# Nanobody edits at the helical face of an anti-sigma factor antagonist

A methionine lies at the heart of the site, flanked by aliphatic side chains and bordered by serines, arginines and a lysine. It belongs to the target, an anti-sigma factor antagonist from Paracoccaceae, and the binder is a 112-residue nanobody (VHH). All structures and binding effects described here are computed and would need to be confirmed by experiment.

Target sequence: MNVREQERGNVLVLSIDEKRLDAHKAPRLREEIISRIDQGRHLIVIDLAATEFMDSSGLGALVSCLKRLGPQGGIAVASIGSSVSRLFSLTRMNRVFSLHDSVDEAVAQLES

Starting nanobody: EVQLVESGGGLVQAGGSLRLSCVASGIIGGLNAMAWYRQPPGNERDWVATIVADLATYADSVKGRFTVSRDNAKNTLYLQMNSLEPEDTATYYCWDFNSEIWGQGTLVTVSS

A model of the two together, with the target as the first chain:
Amino acid sequence: MNVREQERGNVLVLSIDEKRLDAHKAPRLREEIISRIDQGRHLIVIDLAATEFMDSSGLGALVSCLKRLGPQGGIAVASIGSSVSRLFSLTRMNRVFSLHDSVDEAVAQLES
Amino acid sequence: EVQLVESGGGLVQAGGSLRLSCVASGIIGGLNAMAWYRQPPGNERDWVATIVADLATYADSVKGRFTVSRDNAKNTLYLQMNSLEPEDTATYYCWDFNSEIWGQGTLVTVSS
Repeated sequence: MNVREQERGNVLVLSIDEKRLDAHKAPRLREEIISRIDQGRHLIVIDLAATEFMDSSGLGALVSCLKRLGPQGGIAVASIGSSVSRLFSLTRMNRVFSLHDSVDEAVAQLES
Repeated sequence: EVQLVESGGGLVQAGGSLRLSCVASGIIGGLNAMAWYRQPPGNERDWVATIVADLATYADSVKGRFTVSRDNAKNTLYLQMNSLEPEDTATYYCWDFNSEIWGQGTLVTVSS
């Protein structure tokens, strides 16, 4: 799994280079994000611009990361397509995650 | 082949409690995102609660009274229902977001 990092002030942007985030990819997705949390990163944007599909395993990985992060940090999700957006809406995880059309919006939200 | 079997429904007086179970079989990768829905007599199915990993969200009408939990070792989803009201009368269904499969439902009747 290729992950590109970009620093935006105190926000770490992680761009996930995976078309599908399913049971095969979910463990590595979790590991990539949690490693940065454990290194002290508290404000994270997950950029899913390359992702065309995500199932409940991929969503579960993101929830696990949010739980590891705890109340002192934040995770925002950016650049989601219609299929991924539908998963968040149907599961009501759009109540839990900050969802954005762009990385810029997500960064601004976390810095506010 | 995914199968979901709900149980634990019955007749209960208002103010009482019930615990519903949903046993899943044929799910690969464990239980990641599942939900409870309910269908009151003569009405559409309404969302009750979703659990993703170990984070749960609830409909406003049941928040504080209902608790979702699960036992991944048993592939079982639970719904603990407390302070039941006659308006909670419905057939309760579990739902798996990955397989998009419903169970047959379990009837809960709350008498005044």

Residues are numbered sequentially along each chain, not by an antibody scheme. In the starting model, the nanobody's CDR2 covers the target's Met93 and Val63 and reaches out to Lys67 and Arg95. CDR1 meets the target's Ser56 and Ser57, while CDR3 lies against Leu90, Thr91, Asp55 and Ser56. Every edit is made in the binder, and each design is built from and compared with the current lead, meaning the best design up to that point.

## CDR2 and CDR1 along the Val63 helix

The first design, D54E/Y58L, changes two CDR2 residues. Binder Asp54 forms a salt bridge with target Lys67, and the backbone of binder Tyr58 hydrogen-bonds to target Arg95. For this pair, the model expects binding to hold, and the starting nanobody remains the lead. Glu54 keeps the salt bridge, but Leu58 has no lasting contact, and binder Trp47 loses touch with Arg95. Elsewhere, binder Leu31 gains contact with target Ala26 and Ser57, and binder Asn98 hydrogen-bonds to Ser57. These gains and losses may roughly cancel.

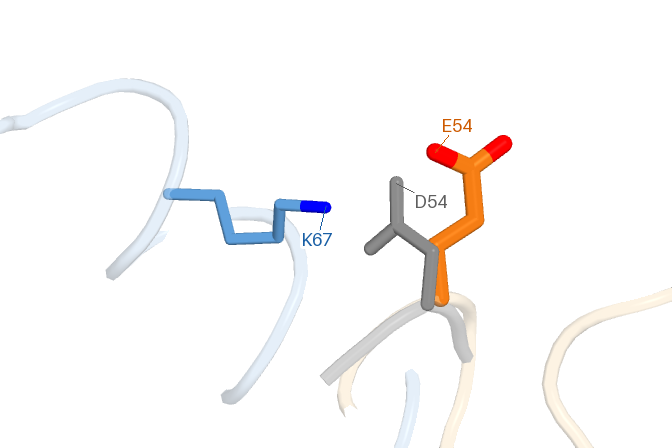
D54E is shown near target Lys67, with the old side chain in gray, the new one in orange and the target in blue. Throughout, dashed lines are the polar contacts of just the one model drawn; the text follows the consensus of the predictions, so the two can differ.

G30S places a small hydroxyl side chain in CDR1, where Gly30 has no persistent contact with the target. Adding G30S should make binding tighter, and this design becomes the lead. Ser30 makes no persistent contact either, so the contacts do not explain the gain.

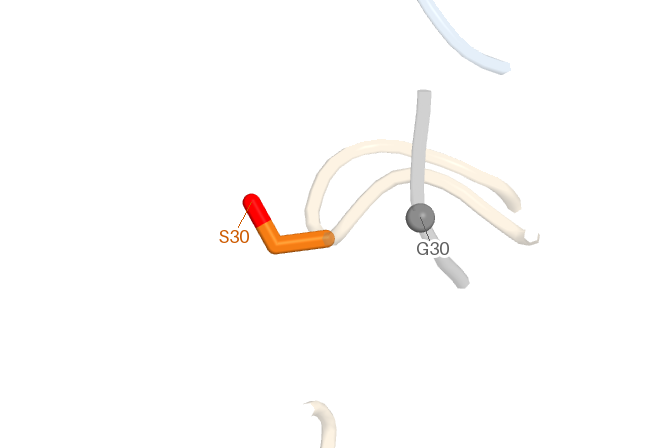
G30S is shown with the old binder laid onto the new pose and no target residue close enough to draw.

A53V enlarges a CDR2 alanine that rests against target Val63. Applied to the current lead, it yields a tighter predicted binder and is carried forward alongside G30S. Val53 keeps the Val63 contact and also reaches target Gly60. A glycine leaves an open patch on a helix surface, and the added methyl groups of valine probably help to cover it.

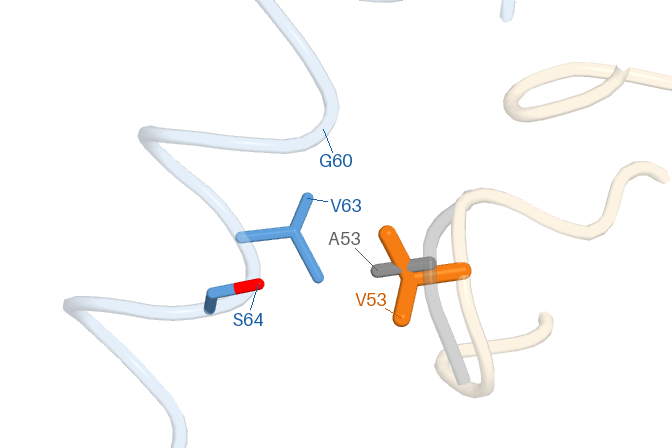
A53V is shown with target Gly60, Val63 and Ser64.

A33H puts an imidazole ring in place of CDR1 Ala33, which only grazes target Ser56. In terms of predicted binding, the edit makes the nanobody far inferior to the current lead, and it is dropped. The model cannot place this design on the target with confidence, so no new contacts can be described. Histidine may simply be too large for the space, which suggests that a light contact need not mean there is room to grow.

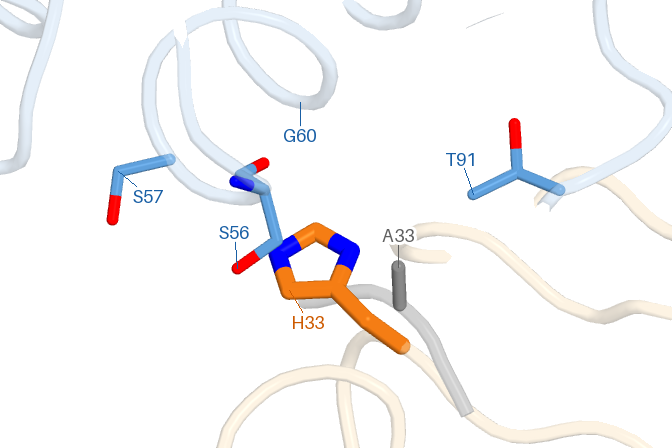
A33H is shown with target Ser56, Ser57, Gly60 and Thr91.

## CDR2 around Met93

The L55G design removes the side chain of binder Leu55, which nestles among target Val63, Met93 and Val96. It is predicted to be the weaker binder by a wide margin and is set aside. Gly55 only brushes Val63 and Met93 and does not reach Val96. Binder Thr57 gains contact with target Arg92, and binder Asp60 forms a salt bridge with target Arg95, but these do not compensate. The likely cost is an unfilled hydrophobic patch, perhaps compounded by a more flexible loop.

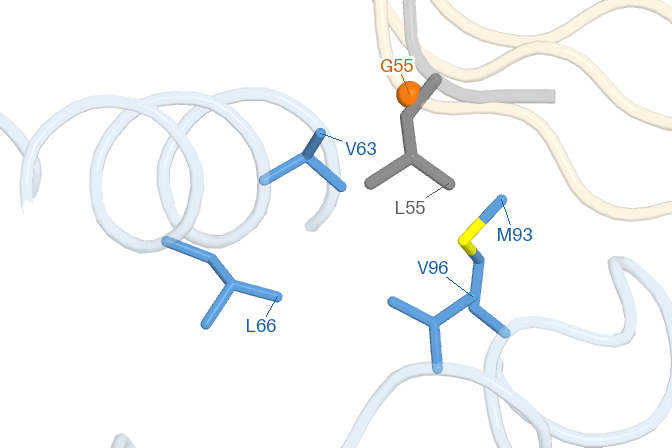
L55G is shown with target Val63, Leu66, Met93 and Val96.

T57N substitutes an amide for binder Thr57, which lies against target Met93. Introduced into the current lead, it is a predicted setback for binding and is not kept. Asn57 still touches Met93 and adds hydrogen bonds to target Arg95 and the backbone of Arg92. Such bonds must repay the cost of stripping water from the amide, and here they may not. A branched side chain with a methyl group is probably a better neighbor for the methionine.

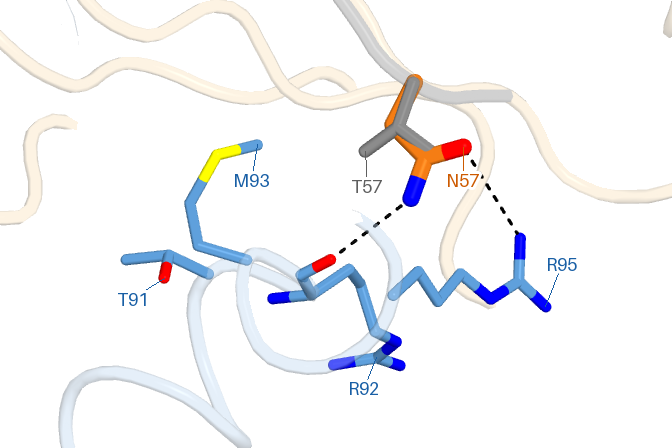
T57N is shown with target Thr91, Arg92, Met93 and Arg95.

D54K/L55Q reverses the charge of binder Asp54, the salt-bridge partner of target Lys67, and puts a polar residue where Leu55 meets target Val63, Met93 and Val96. The model expects binding to fall sharply, and the lead is unchanged. Lys54 has only a glancing contact with Lys67. Gln55 hydrogen-bonds to Lys67 and touches Met93 and Val96, but gives up Val63. Repulsion between the lysines and an amide on a nonpolar patch are both plausible causes, and this design cannot separate them.

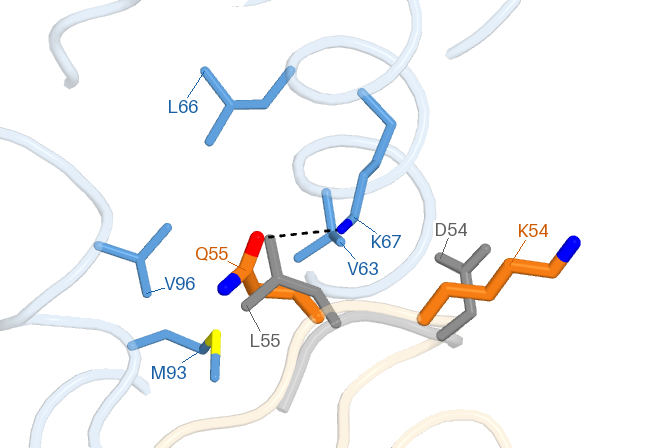
L55Q and D54K are shown with target Val63, Leu66, Lys67, Met93 and Val96.

N32I/T57V replaces two polar binder residues with aliphatic ones. In the current lead, Asn32 lies against target Ser56 and Thr57 against target Met93. Adding both edits should make binding tighter, so they join G30S and A53V in a new lead. Ile32 and Val57 keep the same partners, while a hydrogen bond from binder Ser30 to target Ser57, seen in the model of the previous lead, disappears. Valine has the shape of threonine with a methyl in place of the hydroxyl, which may suit Met93. This comparison alone cannot assign the gain to either edit.

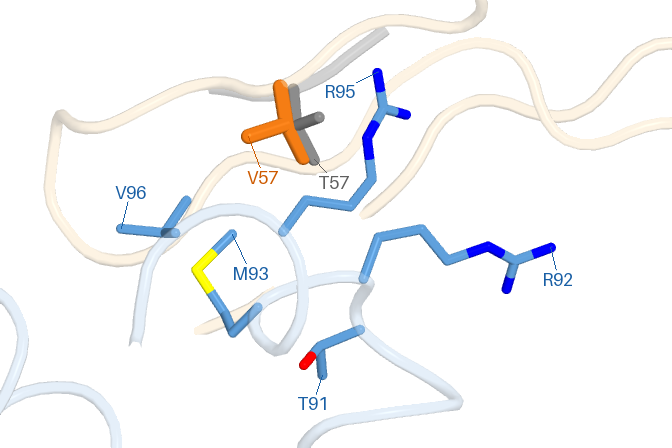
T57V is shown with target Thr91, Arg92, Met93, Arg95 and Val96.

## The rim near Ser56 and Lys67

I32N restores the original asparagine where binder Ile32 contacts target Ser56. Applied to the current lead, it yields a binder predicted to be equivalent, and Ile32 stays. Asn32 touches target Ser56 and Ser57 only lightly. Because this design retains Val57 and loses nothing evident, T57V is the likelier source of the preceding gain.

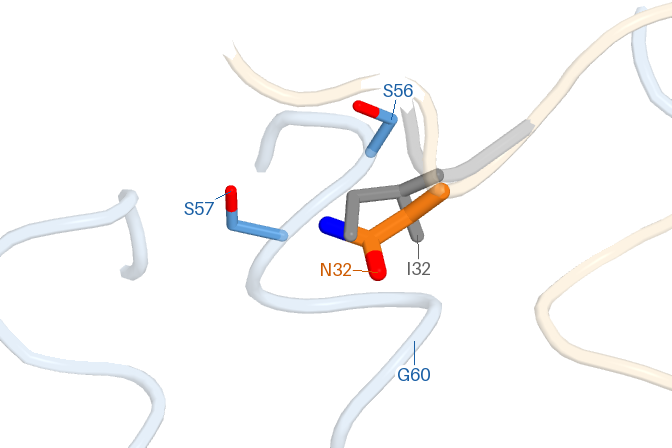
I32N is shown with target Ser56, Ser57 and Gly60.

D54T removes the charge of binder Asp54, which both leans on target Lys67 and forms a salt bridge with it. In terms of predicted binding, this puts the nanobody on par with the current lead, which keeps Asp54. Thr54 hydrogen-bonds to Lys67 instead. A neutral polar partner appears sufficient, perhaps because water weakens the salt bridge at this edge of the interface.

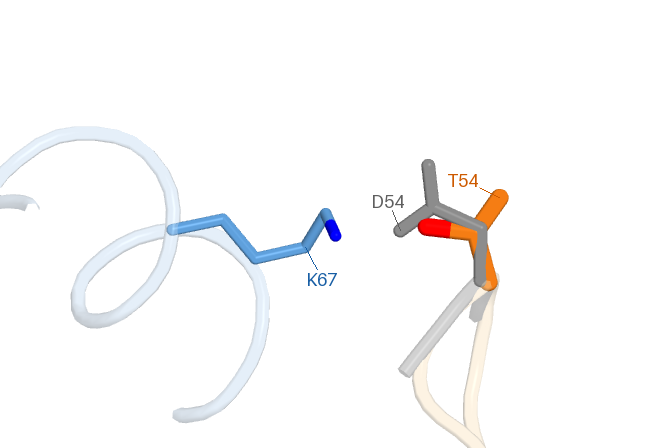
D54T is shown with target Lys67.

The S30G design reverts binder Ser30, which has no regular partner on the target. It is computed to be neither stronger nor weaker than the current lead, and Ser30 is retained. Gly30 likewise stays clear of the target. The earlier benefit of serine is therefore not evident in this background, and it may depend on the surrounding residues or be less robust than it first appeared.

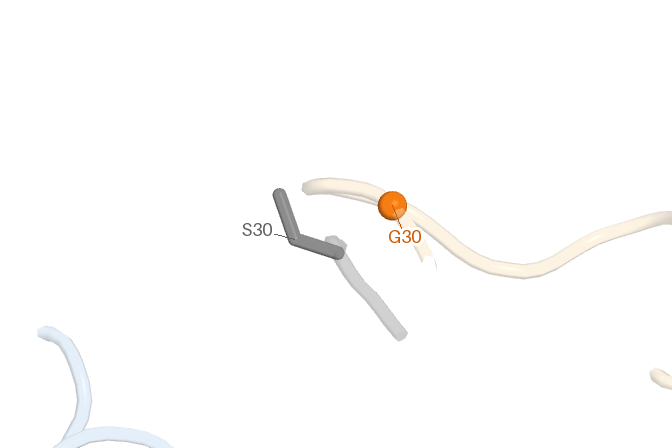
S30G is shown with no target residue near enough to draw.

## The nonpolar contacts of CDR2 and CDR3

L55F/F97G enlarges binder Leu55, which contacts target Val63, Met93 and Val96, and removes the ring of CDR3 Phe97, which covers target Leu90 and Thr91. Introduced together, the edits are a major predicted setback and are discarded. Phe55 keeps the leucine's partners and adds target Lys67, but binder Val53 loses both Gly60 and Val63. Gly97 makes no sustained contact. In its place, binder Trp95 meets Leu90 and Thr91, and binder Tyr37 hydrogen-bonds to the Leu90 backbone. The new ring may push CDR2 off the helix, the glycine may leave a gap, or both may contribute.

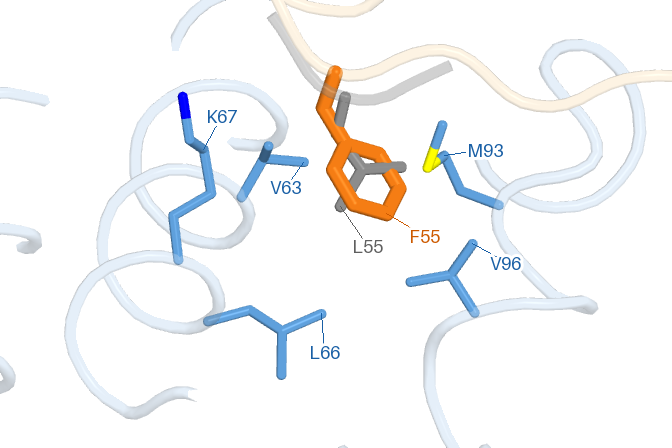
L55F is shown with target Val63, Leu66, Lys67, Met93 and Val96.

F97I exchanges the same CDR3 ring, which rests on target Leu90 and Thr91, for a branched aliphatic group. For F97I, the model expects binding to hold, and the lead keeps Phe97. Ile97 contacts Thr91, while binder Trp95 takes over at Leu90. Binder Asn98 also gains contact with target Asp55 and a hydrogen bond to the backbone of target Ser56. An aromatic ring seems unnecessary here, provided that the surface stays covered.

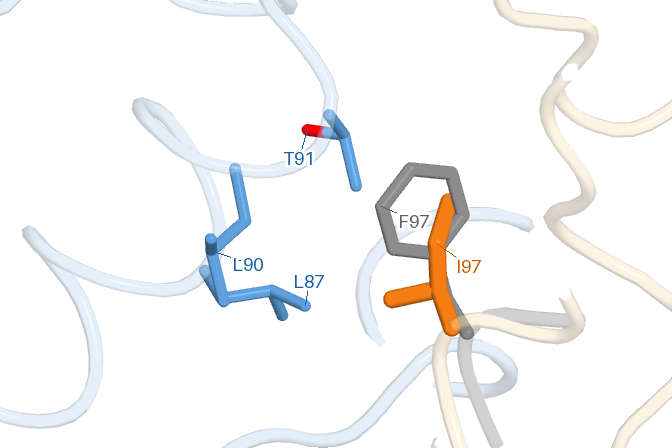
F97I is shown with target Leu87, Leu90 and Thr91.

## CDR2 from Lys67 to Thr91

D54E, now made alone, lengthens the binder's acidic partner for target Lys67 by one methylene. Adding it should make binding no different, and it is not adopted. Glu54 preserves both the side-chain contact and the salt bridge. The flexible lysine can probably adjust to either length.

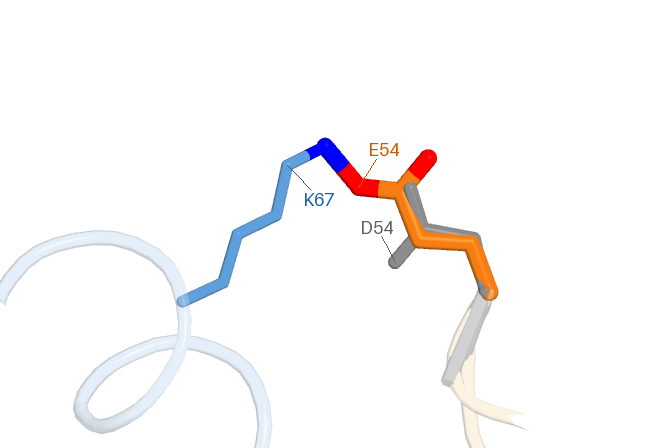
D54E is shown with target Lys67.

T50S removes a methyl group from binder Thr50, which sits against target Thr91 and hydrogen-bonds to its backbone. The edit yields a binder that is modelled as equivalent to the current lead, so Thr50 stays. Ser50 keeps the hydrogen bond but loses the packing, and binder Val57 picks up target Arg92. The methyl appears dispensable, whereas the need for the hydroxyl remains untested.

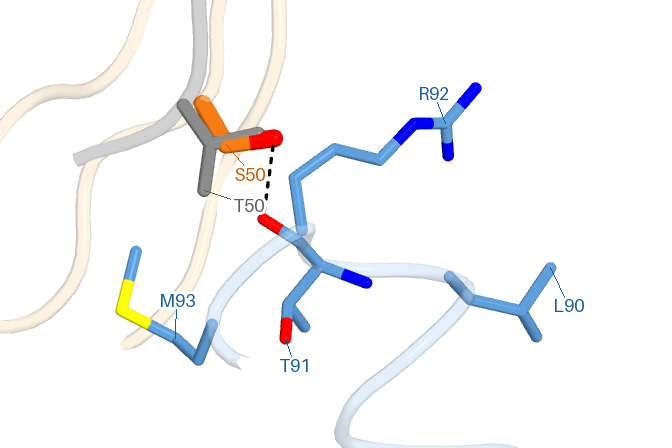
T50S is shown with target Leu90, Thr91, Arg92 and Met93.

Y58L on its own replaces binder Tyr58, whose backbone hydrogen-bonds to target Arg95. In terms of predicted binding, it leaves the nanobody level with the current lead and is not carried forward. Leu58 only skims Arg95. Neither the ring nor that hydrogen bond seems to contribute much, in agreement with the neutral D54E/Y58L design.

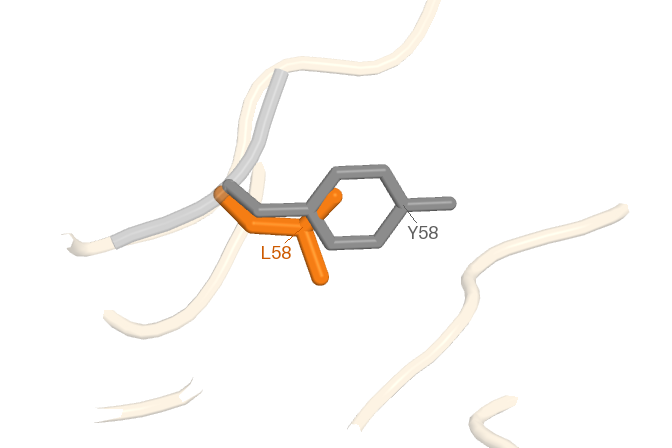
Y58L is shown with no target residue close enough to draw.

The V52W design puts an indole ring where binder Val52 fits among target Leu59, Val63 and Met93. It is predicted to be much the weaker binder and is rejected. The model finds no reliable arrangement for the complex. Tryptophan is probably too large for this enclosed position, even though its hydrophobic character matches the surroundings.

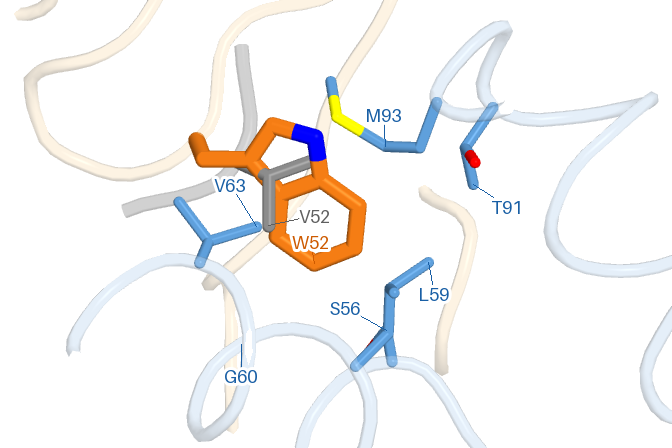
V52W is shown with target Ser56, Leu59, Gly60, Val63, Thr91 and Met93.

## What the target wants from a binder

The best design overall is G30S/N32I/A53V/T57V. It is predicted to bind far better than the starting nanobody, and its interface is modelled with confidence.

Final nanobody: EVQLVESGGGLVQAGGSLRLSCVASGIIGSLIAMAWYRQPPGNERDWVATIVVDLAVYADSVKGRFTVSRDNAKNTLYLQMNSLEPEDTATYYCWDFNSEIWGQGTLVTVSS

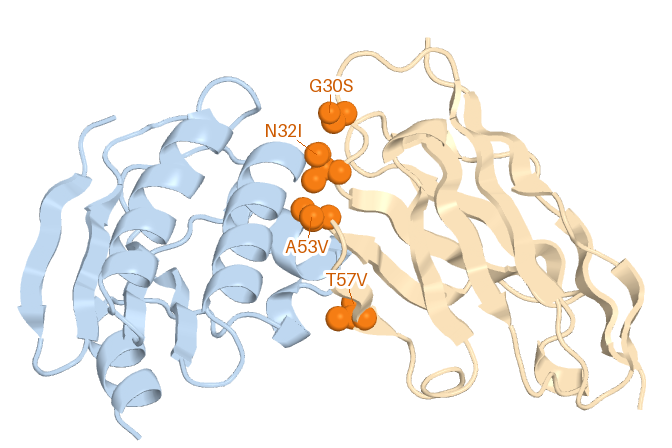
The final complex is shown with the target in pale blue, the binder in pale orange and the side chains that differ from the start as orange spheres.

The predictions favor a close-fitting aliphatic CDR2 over the target's Leu59, Gly60, Val63, Met93 and Val96. Binder Val52 and Leu55 form its center, Val53 extends it toward Gly60, and Val57 adds nonpolar cover for Met93. In CDR3, phenylalanine or isoleucine at position 97 serves the target's Leu90 and Thr91 region about equally well.

The polar contacts allow more choice. Binder position 54 accepts aspartate, glutamate or threonine opposite target Lys67, and position 50 accepts threonine or serine at the backbone of target Thr91. Binder positions 30, 32 and 58 each tolerate both residues tried once Val53 and Val57 are in place.

The predictions disfavor tryptophan at binder position 52, histidine at 33, glycine at 55 and asparagine at 57. They also disfavor D54K/L55Q and L55F/F97G, although those edits are known only as pairs. Overall, the model favors filling the nonpolar surface around Met93 and Val63 with side chains of modest size over adding bulk or extra hydrogen bonds there.